A cysteine near the C-terminus of the target, the eutherian barrier-to-autointegration factor-like protein, lay where CDR1 and CDR2 of the starting nanobody met.

Target: MDDMSPRLRAFLSEPIGEKDVAWVDGISRELAINLVTKGFNKAYVLLGQFLLMHKNEAEFQRWIICCCGATECEARQSSTCLKEWCSCFL

Starting nanobody: EVQLVESGGGLVQPGGSLTLSCAASGSTYRIKIMAWYRQAPGKKRELVAGIKRGGRTEYADSVKGRFTISRDNAKNSVYLQMNSLRAEDTAVYYCAVQLYGYDLYSHWGQGTLVTVSS

Co-folded model of the target and the binder:
């Protein structure tokens, strides 16, 4: 409930800019490597995927697990990060 | 936890101006949207203006061009500049915030009365 990680707080504190995909909360080093290989090298590219899925967290989580090798924890953390960023900036 | 303290309400003549202030304290890094709502007697509480952490604003149609919301992140404060006031703007004005992890406004101030005499 009141467990906003420092990483999440940092990501939400400013515009997305040209940040690498690893800046998105929940993206481990291993997952970041997989994402970069698939063309998701920037946080805004991953945000674009989330937006194409109409901000549907469950759909995004399924996709990032199935197609990018994320764990359940990484999928939940990254989808929350992107959803909350949209709430703060869009 | 987050607490909100409003100020700036009062009696003003039609066509006059007034600035409302709301200071947030506590875990303010959790705040993503700050807003002003109002409630006139016998009416539902309605959004007046909102401002996101990123600066994007939203206004009720009835106040566009007359009211301006602004936010000072260093002071954790939100302001409502009300110009060209009308009798229909008479209401209790509430500061509200939407926090991380919530889809609704979860914390509310006690309200400040604005009376526009006709």

All structures and effects on binding came from computation, and none was measured. Numbering is sequential along each chain, not by an antibody scheme.

That cysteine, Cys88, touched the binder's Lys32, Lys52, Arg53 and Gly54. Binder Lys32 and Arg30 formed salt bridges with target Glu84 and Asp2, respectively, while binder Tyr29 and Tyr100 rested against target Met4. Each mutant was built on and compared with the reference, the best design so far.

## Mutant 1: Gly54

Phenylalanine in place of Gly54 reduced predicted binding. The glycine had shared a backbone hydrogen bond with target Cys88, and the mutant could not be placed reliably. A bulky ring may have obstructed that close approach.

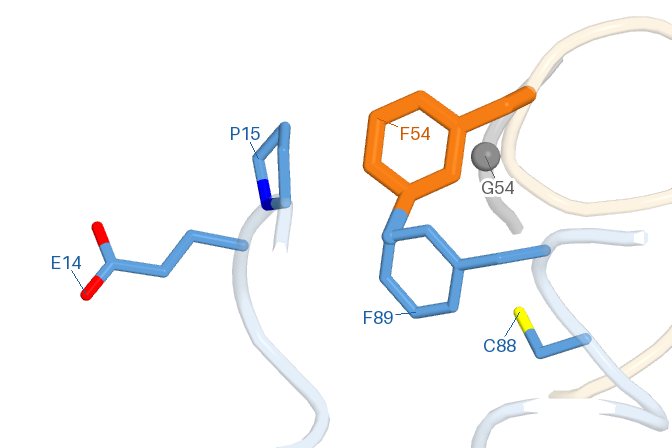
Phenylalanine (new, orange) in place of Gly54 (old, gray), with target Glu14, Pro15, Cys88 and Phe89 in blue. Each close-up shows one of several predicted models, with close polar atoms joined by dashes; some don't hold up in repeat predictions, and the text doesn't count them.

## Mutant 2: Lys32

With histidine in place of Lys32, the design ranked far worse. Lysine had paired with target Glu84 and leaned on Ser87 and Cys88, whereas the mutant's binding mode was uncertain. Histidine, shorter and mostly uncharged, probably could not sustain the salt bridge.

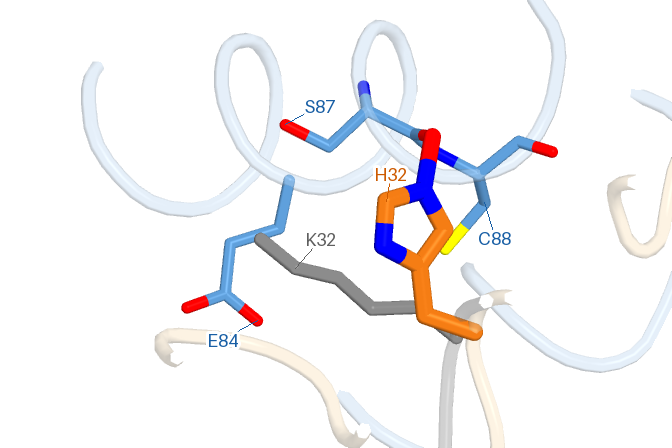
Histidine in place of Lys32, near target Glu84, Ser87 and Cys88.

## Mutant 3: Tyr102

Serine in place of Tyr102 improved predicted binding, and this mutant became the reference. Tyrosine had only grazed target Met1, serine made no consistent contact, and binder Arg30 lost its salt bridge to target Asp2. These contacts did not explain the gain.

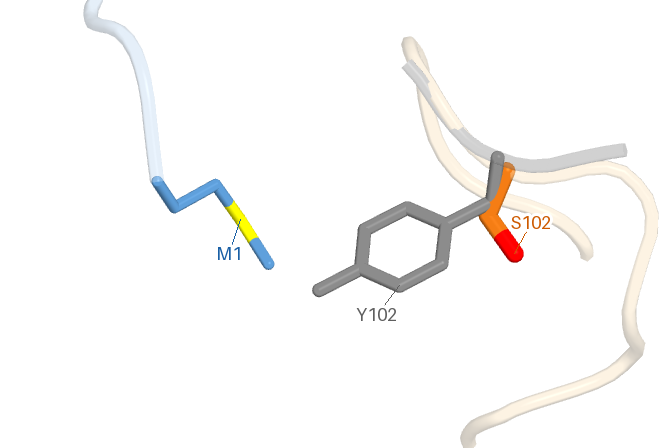
Serine in place of Tyr102, with target Met1.

## Mutant 4: Arg53 and Gly101

Isoleucine in place of Arg53, with histidine in place of Gly101, was predicted to be severely damaging. Arginine had hydrogen-bonded to the backbone of target Leu12, and glycine had brushed Glu84. No dependable complex emerged, and either a lost bond or added bulk could have been responsible.

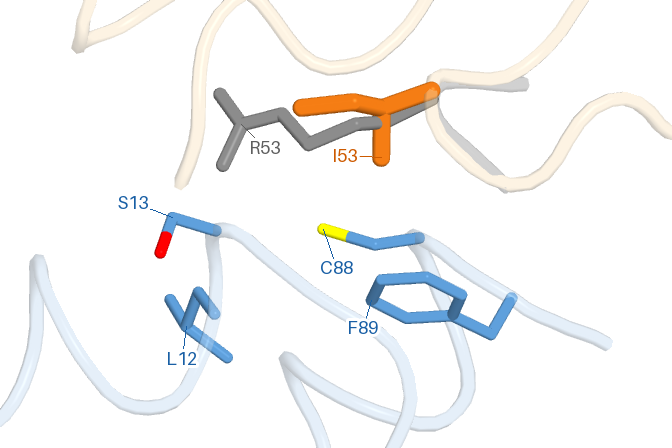
Isoleucine in place of Arg53, near target Leu12, Ser13, Cys88 and Phe89.

## Mutant 5: Lys52

Arginine in place of Lys52 was predicted to be neutral and was not kept. It retained lysine's contacts with target Cys88 and Leu90 and added a hydrogen bond to the Ser87 backbone, which brought no evident advantage.

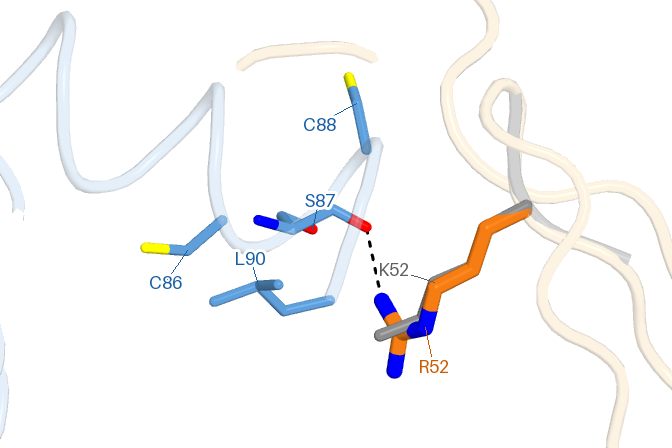
Arginine in place of Lys52, beside target Ser87, Cys88 and Leu90.

## Mutant 6: Glu58

Aspartate in place of Glu58 left predicted binding essentially unchanged, and the reference stood. Neither acid engaged the target consistently, so shortening the side chain presumably mattered little.

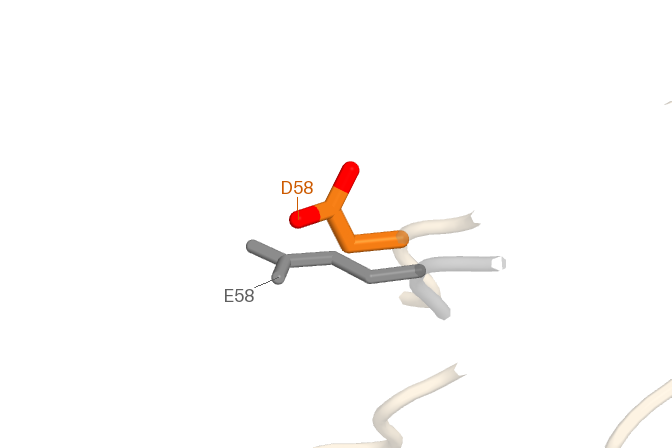
Aspartate in place of Glu58, with no target residue close enough to draw.

## Mutant 7: Arg30 and Tyr100

Lysine in place of Arg30 and aspartate in place of Tyr100 were together predicted to be tolerated, but were not carried forward. Lysine lay against target Asp2, whereas arginine had skimmed Met4. Aspartate kept tyrosine's contact with target Met4, gave up Leu8, Leu12, Thr80 and Glu84, and formed a salt bridge with Arg9.

Elsewhere, binder Lys52 and Arg53 gained contacts with target Ser87 and Phe89, respectively, while binder Tyr29 left Met4. Gains and losses may have cancelled.

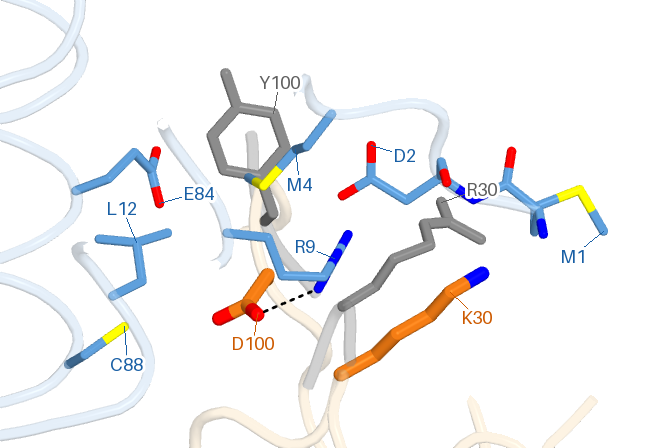
Aspartate in place of Tyr100 and lysine in place of Arg30, with target Asp2, Met4, Arg9 and Glu84.

## Mutant 8: Arg30

The mutant with leucine in place of Arg30 underperformed in silico. Leucine sat more fully against target Met4 than arginine had, and binder Tyr29 gained a hydrogen bond to target Asp3. The contacts did not account for the decline, though losing a positive charge near the target's acidic N-terminal segment might have.

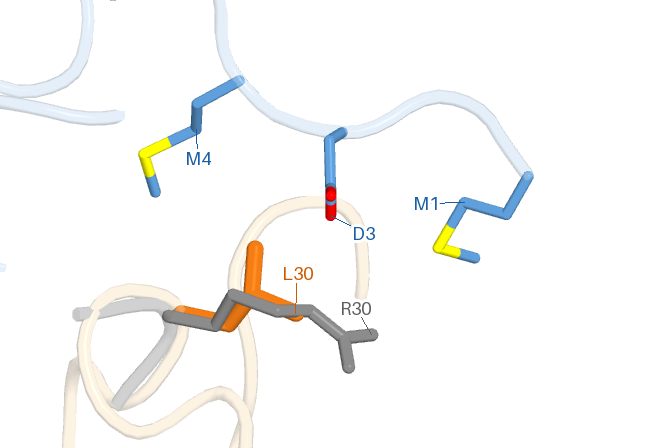
Leucine in place of Arg30, near target Met1, Asp3 and Met4.

## Mutant 9: Lys52 and Gln98

Asparagine in place of Lys52, with lysine in place of Gln98, ranked far better, and both mutations entered the reference. Lys52 had touched target Cys88 and Leu90. Asparagine instead hydrogen-bonded to the backbone of Ser87 and Cys88 and nestled against Cys88 and Phe89. Binder Arg53 also gained contact with Phe89, while binder Tyr100 left target Thr80.

Neither residue at position 98 made a lasting target contact. A short amide fitting the exposed backbone was therefore the likelier explanation, although neither mutation was tested alone.

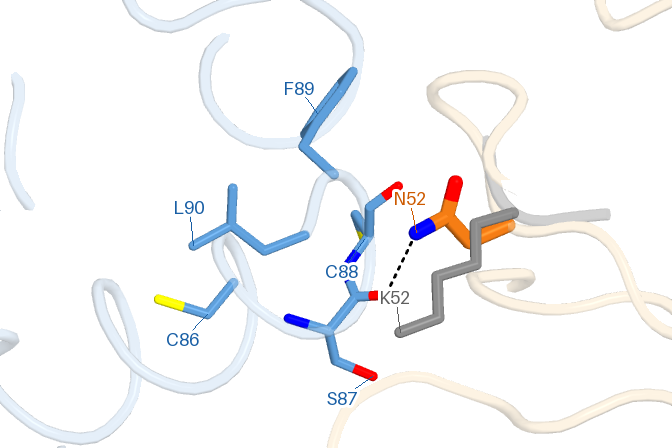
Asparagine in place of Lys52, beside target Ser87, Cys88, Phe89 and Leu90.

## Mutant 10: Asn52 and Tyr100

Lysine in place of Asn52, with phenylalanine in place of Tyr100, reduced predicted binding. Lysine returned to target Cys88 and Leu90 without asparagine's hydrogen bonds, and binder positions 52 and 53 both lost target Phe89. Phenylalanine kept most of tyrosine's contacts, exchanging target Leu12 for Thr80. This pointed toward position 52, without excluding a role for the missing hydroxyl.

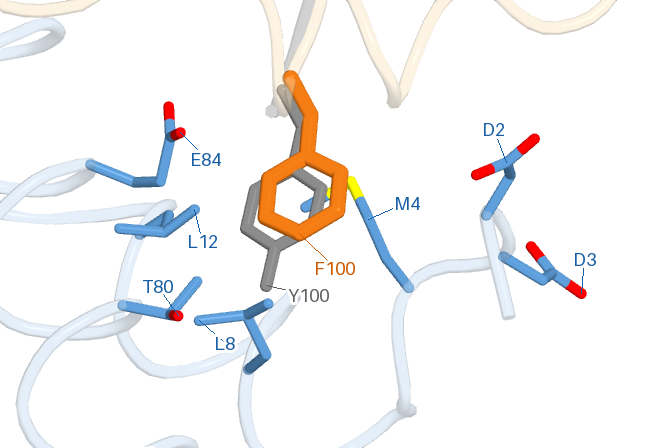
Phenylalanine in place of Tyr100, among target Met4, Leu8, Leu12, Thr80 and Glu84.

## Mutant 11: Lys32 and Tyr100

Arginine in place of both Lys32 and Tyr100 was predicted to be strongly deleterious. Lysine had bridged to target Glu84, and tyrosine had covered Met4, Leu8, Leu12 and Glu84. The mutant found no convincing orientation. Arginine might have been too large at position 32, too polar at position 100, or both.

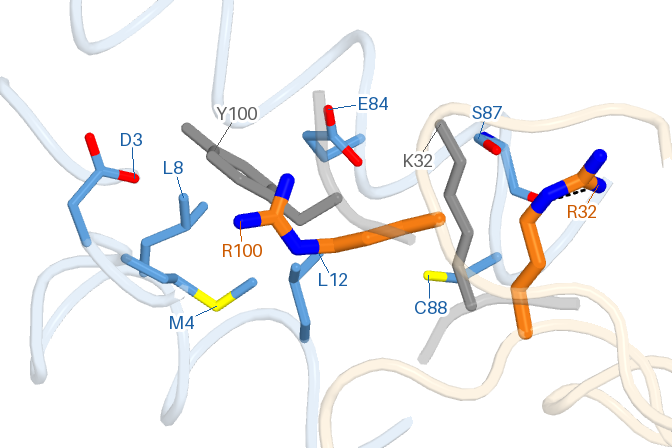
Arginine in place of Tyr100 and Lys32, with target Met4, Leu8, Leu12, Glu84 and Ser87.

## Mutant 12: Arg30

With asparagine in place of Arg30, predicted binding was sharply reduced. Arginine had rested on target Met4, and the mutant's placement was unreliable. That contact hardly explained so large a drop, but asparagine lacks both arginine's reach and its charge.

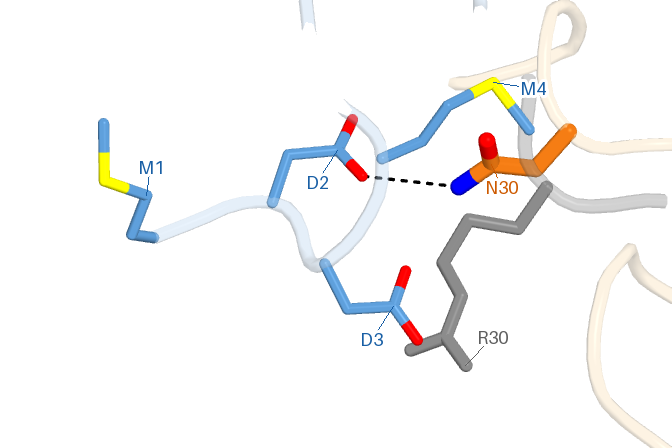
Asparagine in place of Arg30, near target Met1, Asp2, Asp3 and Met4.

## Mutant 13: Arg30

Leucine in place of Arg30, now on the reference carrying Asn52 and Lys98, again ranked worse. Both side chains contacted target Met4, suggesting that arginine supplied something beyond packing, perhaps longer-range electrostatic attraction.

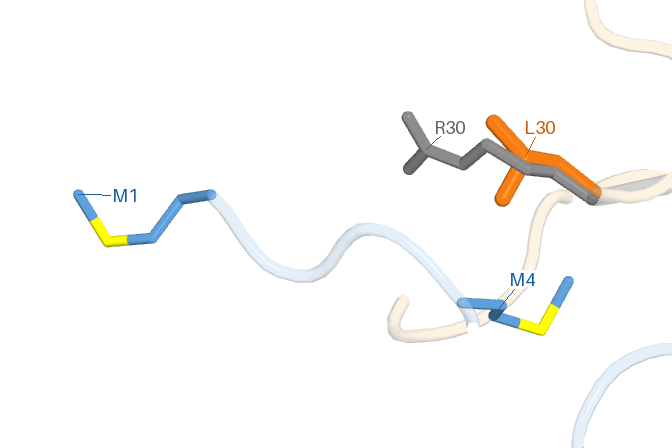
Leucine in place of Arg30, beside target Met1 and Met4.

## Mutant 14: Tyr29 and Gly54

Combining arginine in place of Tyr29 with asparagine in place of Gly54 gave a mutant that greatly underperformed in silico. Tyrosine had hydrogen-bonded to target Asp2 and lain against Met4 and Arg9, while glycine had bonded to the Cys88 backbone. No trustworthy complex was obtained. Repulsion from target Arg9 and crowding near Cys88 were both plausible causes.

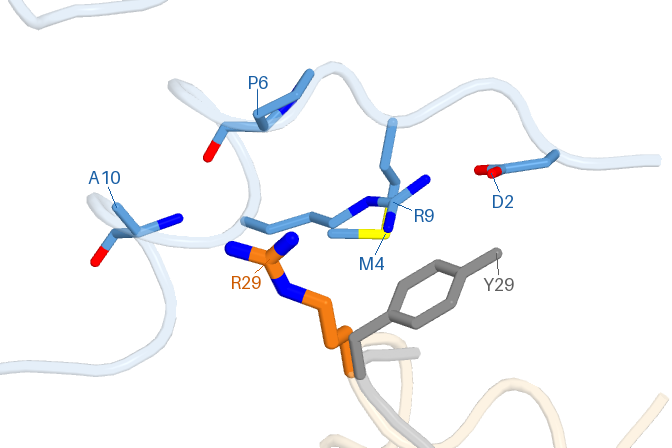
Arginine in place of Tyr29, overlaid on the reference pose, with target Asp2, Met4 and Arg9.

## Mutant 15: Lys32 and Asn52

Glutamine in place of Lys32, with phenylalanine in place of Asn52, ranked far worse. The new contacts could not be assigned with confidence. Glutamine cannot reproduce lysine's salt bridge to target Glu84, nor phenylalanine the amide's hydrogen bonds to Ser87 and Cys88, so either mutation could have contributed.

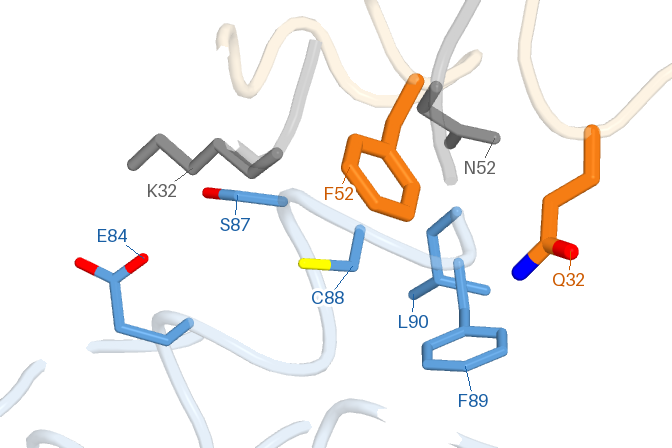
Phenylalanine in place of Asn52 and glutamine in place of Lys32, near target Glu84, Ser87, Cys88 and Phe89.

## Mutant 16: Arg56

Isoleucine in place of Arg56 was predicted to be highly damaging. Arginine had lain along target Leu90 and hydrogen-bonded to its backbone, whereas the mutant had no well-defined binding mode. The target's C-terminus probably suited a long, positive hydrogen-bond donor better than a branched hydrocarbon.

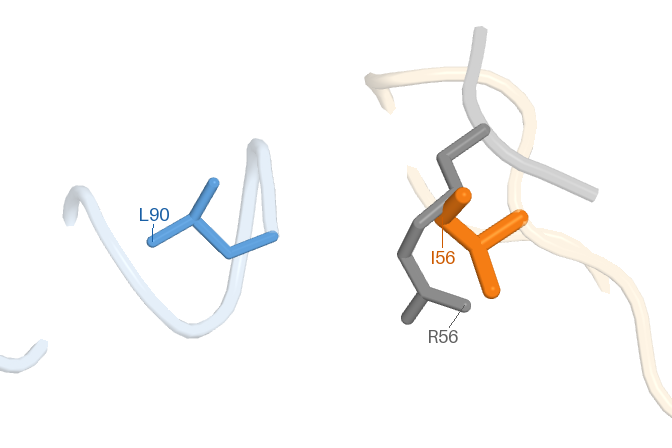
Isoleucine in place of Arg56, beside target Leu90.

## The resulting design

Mutant 9 was the best overall. Carrying Asn52, Lys98 and Ser102, it ranked far better than the start, and its interface was predicted with moderate confidence.

Final nanobody: EVQLVESGGGLVQPGGSLTLSCAASGSTYRIKIMAWYRQAPGKKRELVAGINRGGRTEYADSVKGRFTISRDNAKNSVYLQMNSLRAEDTAVYYCAVKLYGSDLYSHWGQGTLVTVSS

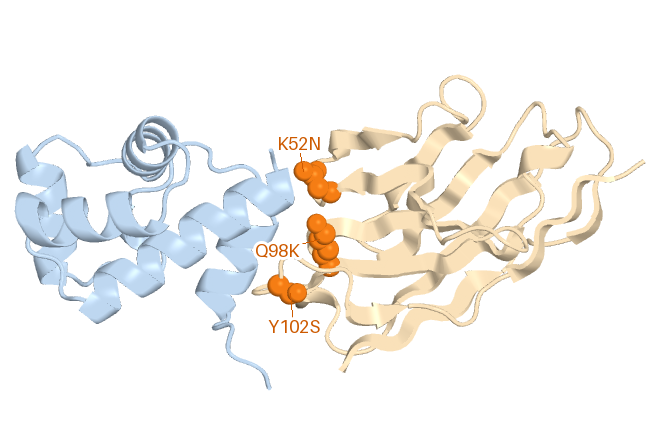
The final complex, with the target pale blue, the binder pale orange and side chains that differ from the start as orange spheres.

## What the predictions favored

Along the target's C-terminal end, the predictions favored hydrogen bonds to exposed backbone, made by a short amide at binder position 52, glycine at 54 and arginine at 56. Binder Arg53 supported these by contacting target Cys88 and Phe89 and reaching the Leu12 backbone, though it was changed only in a pair. Lysine was preferred at binder position 32, opposite target Glu84. Binder Asp103 also paired with target Lys83 but was never varied.

Toward the target's N-terminus, the favored binder had tyrosine at 29, a long positive side chain at 30 and serine rather than tyrosine at 102. Its Tyr100 covered target Met4, Leu8 and Leu12, although aspartate there was tolerated alongside Lys30. The predictions argued against bulk at binder position 54, replacing Lys32, and shorter, uncharged side chains at 30 or 56.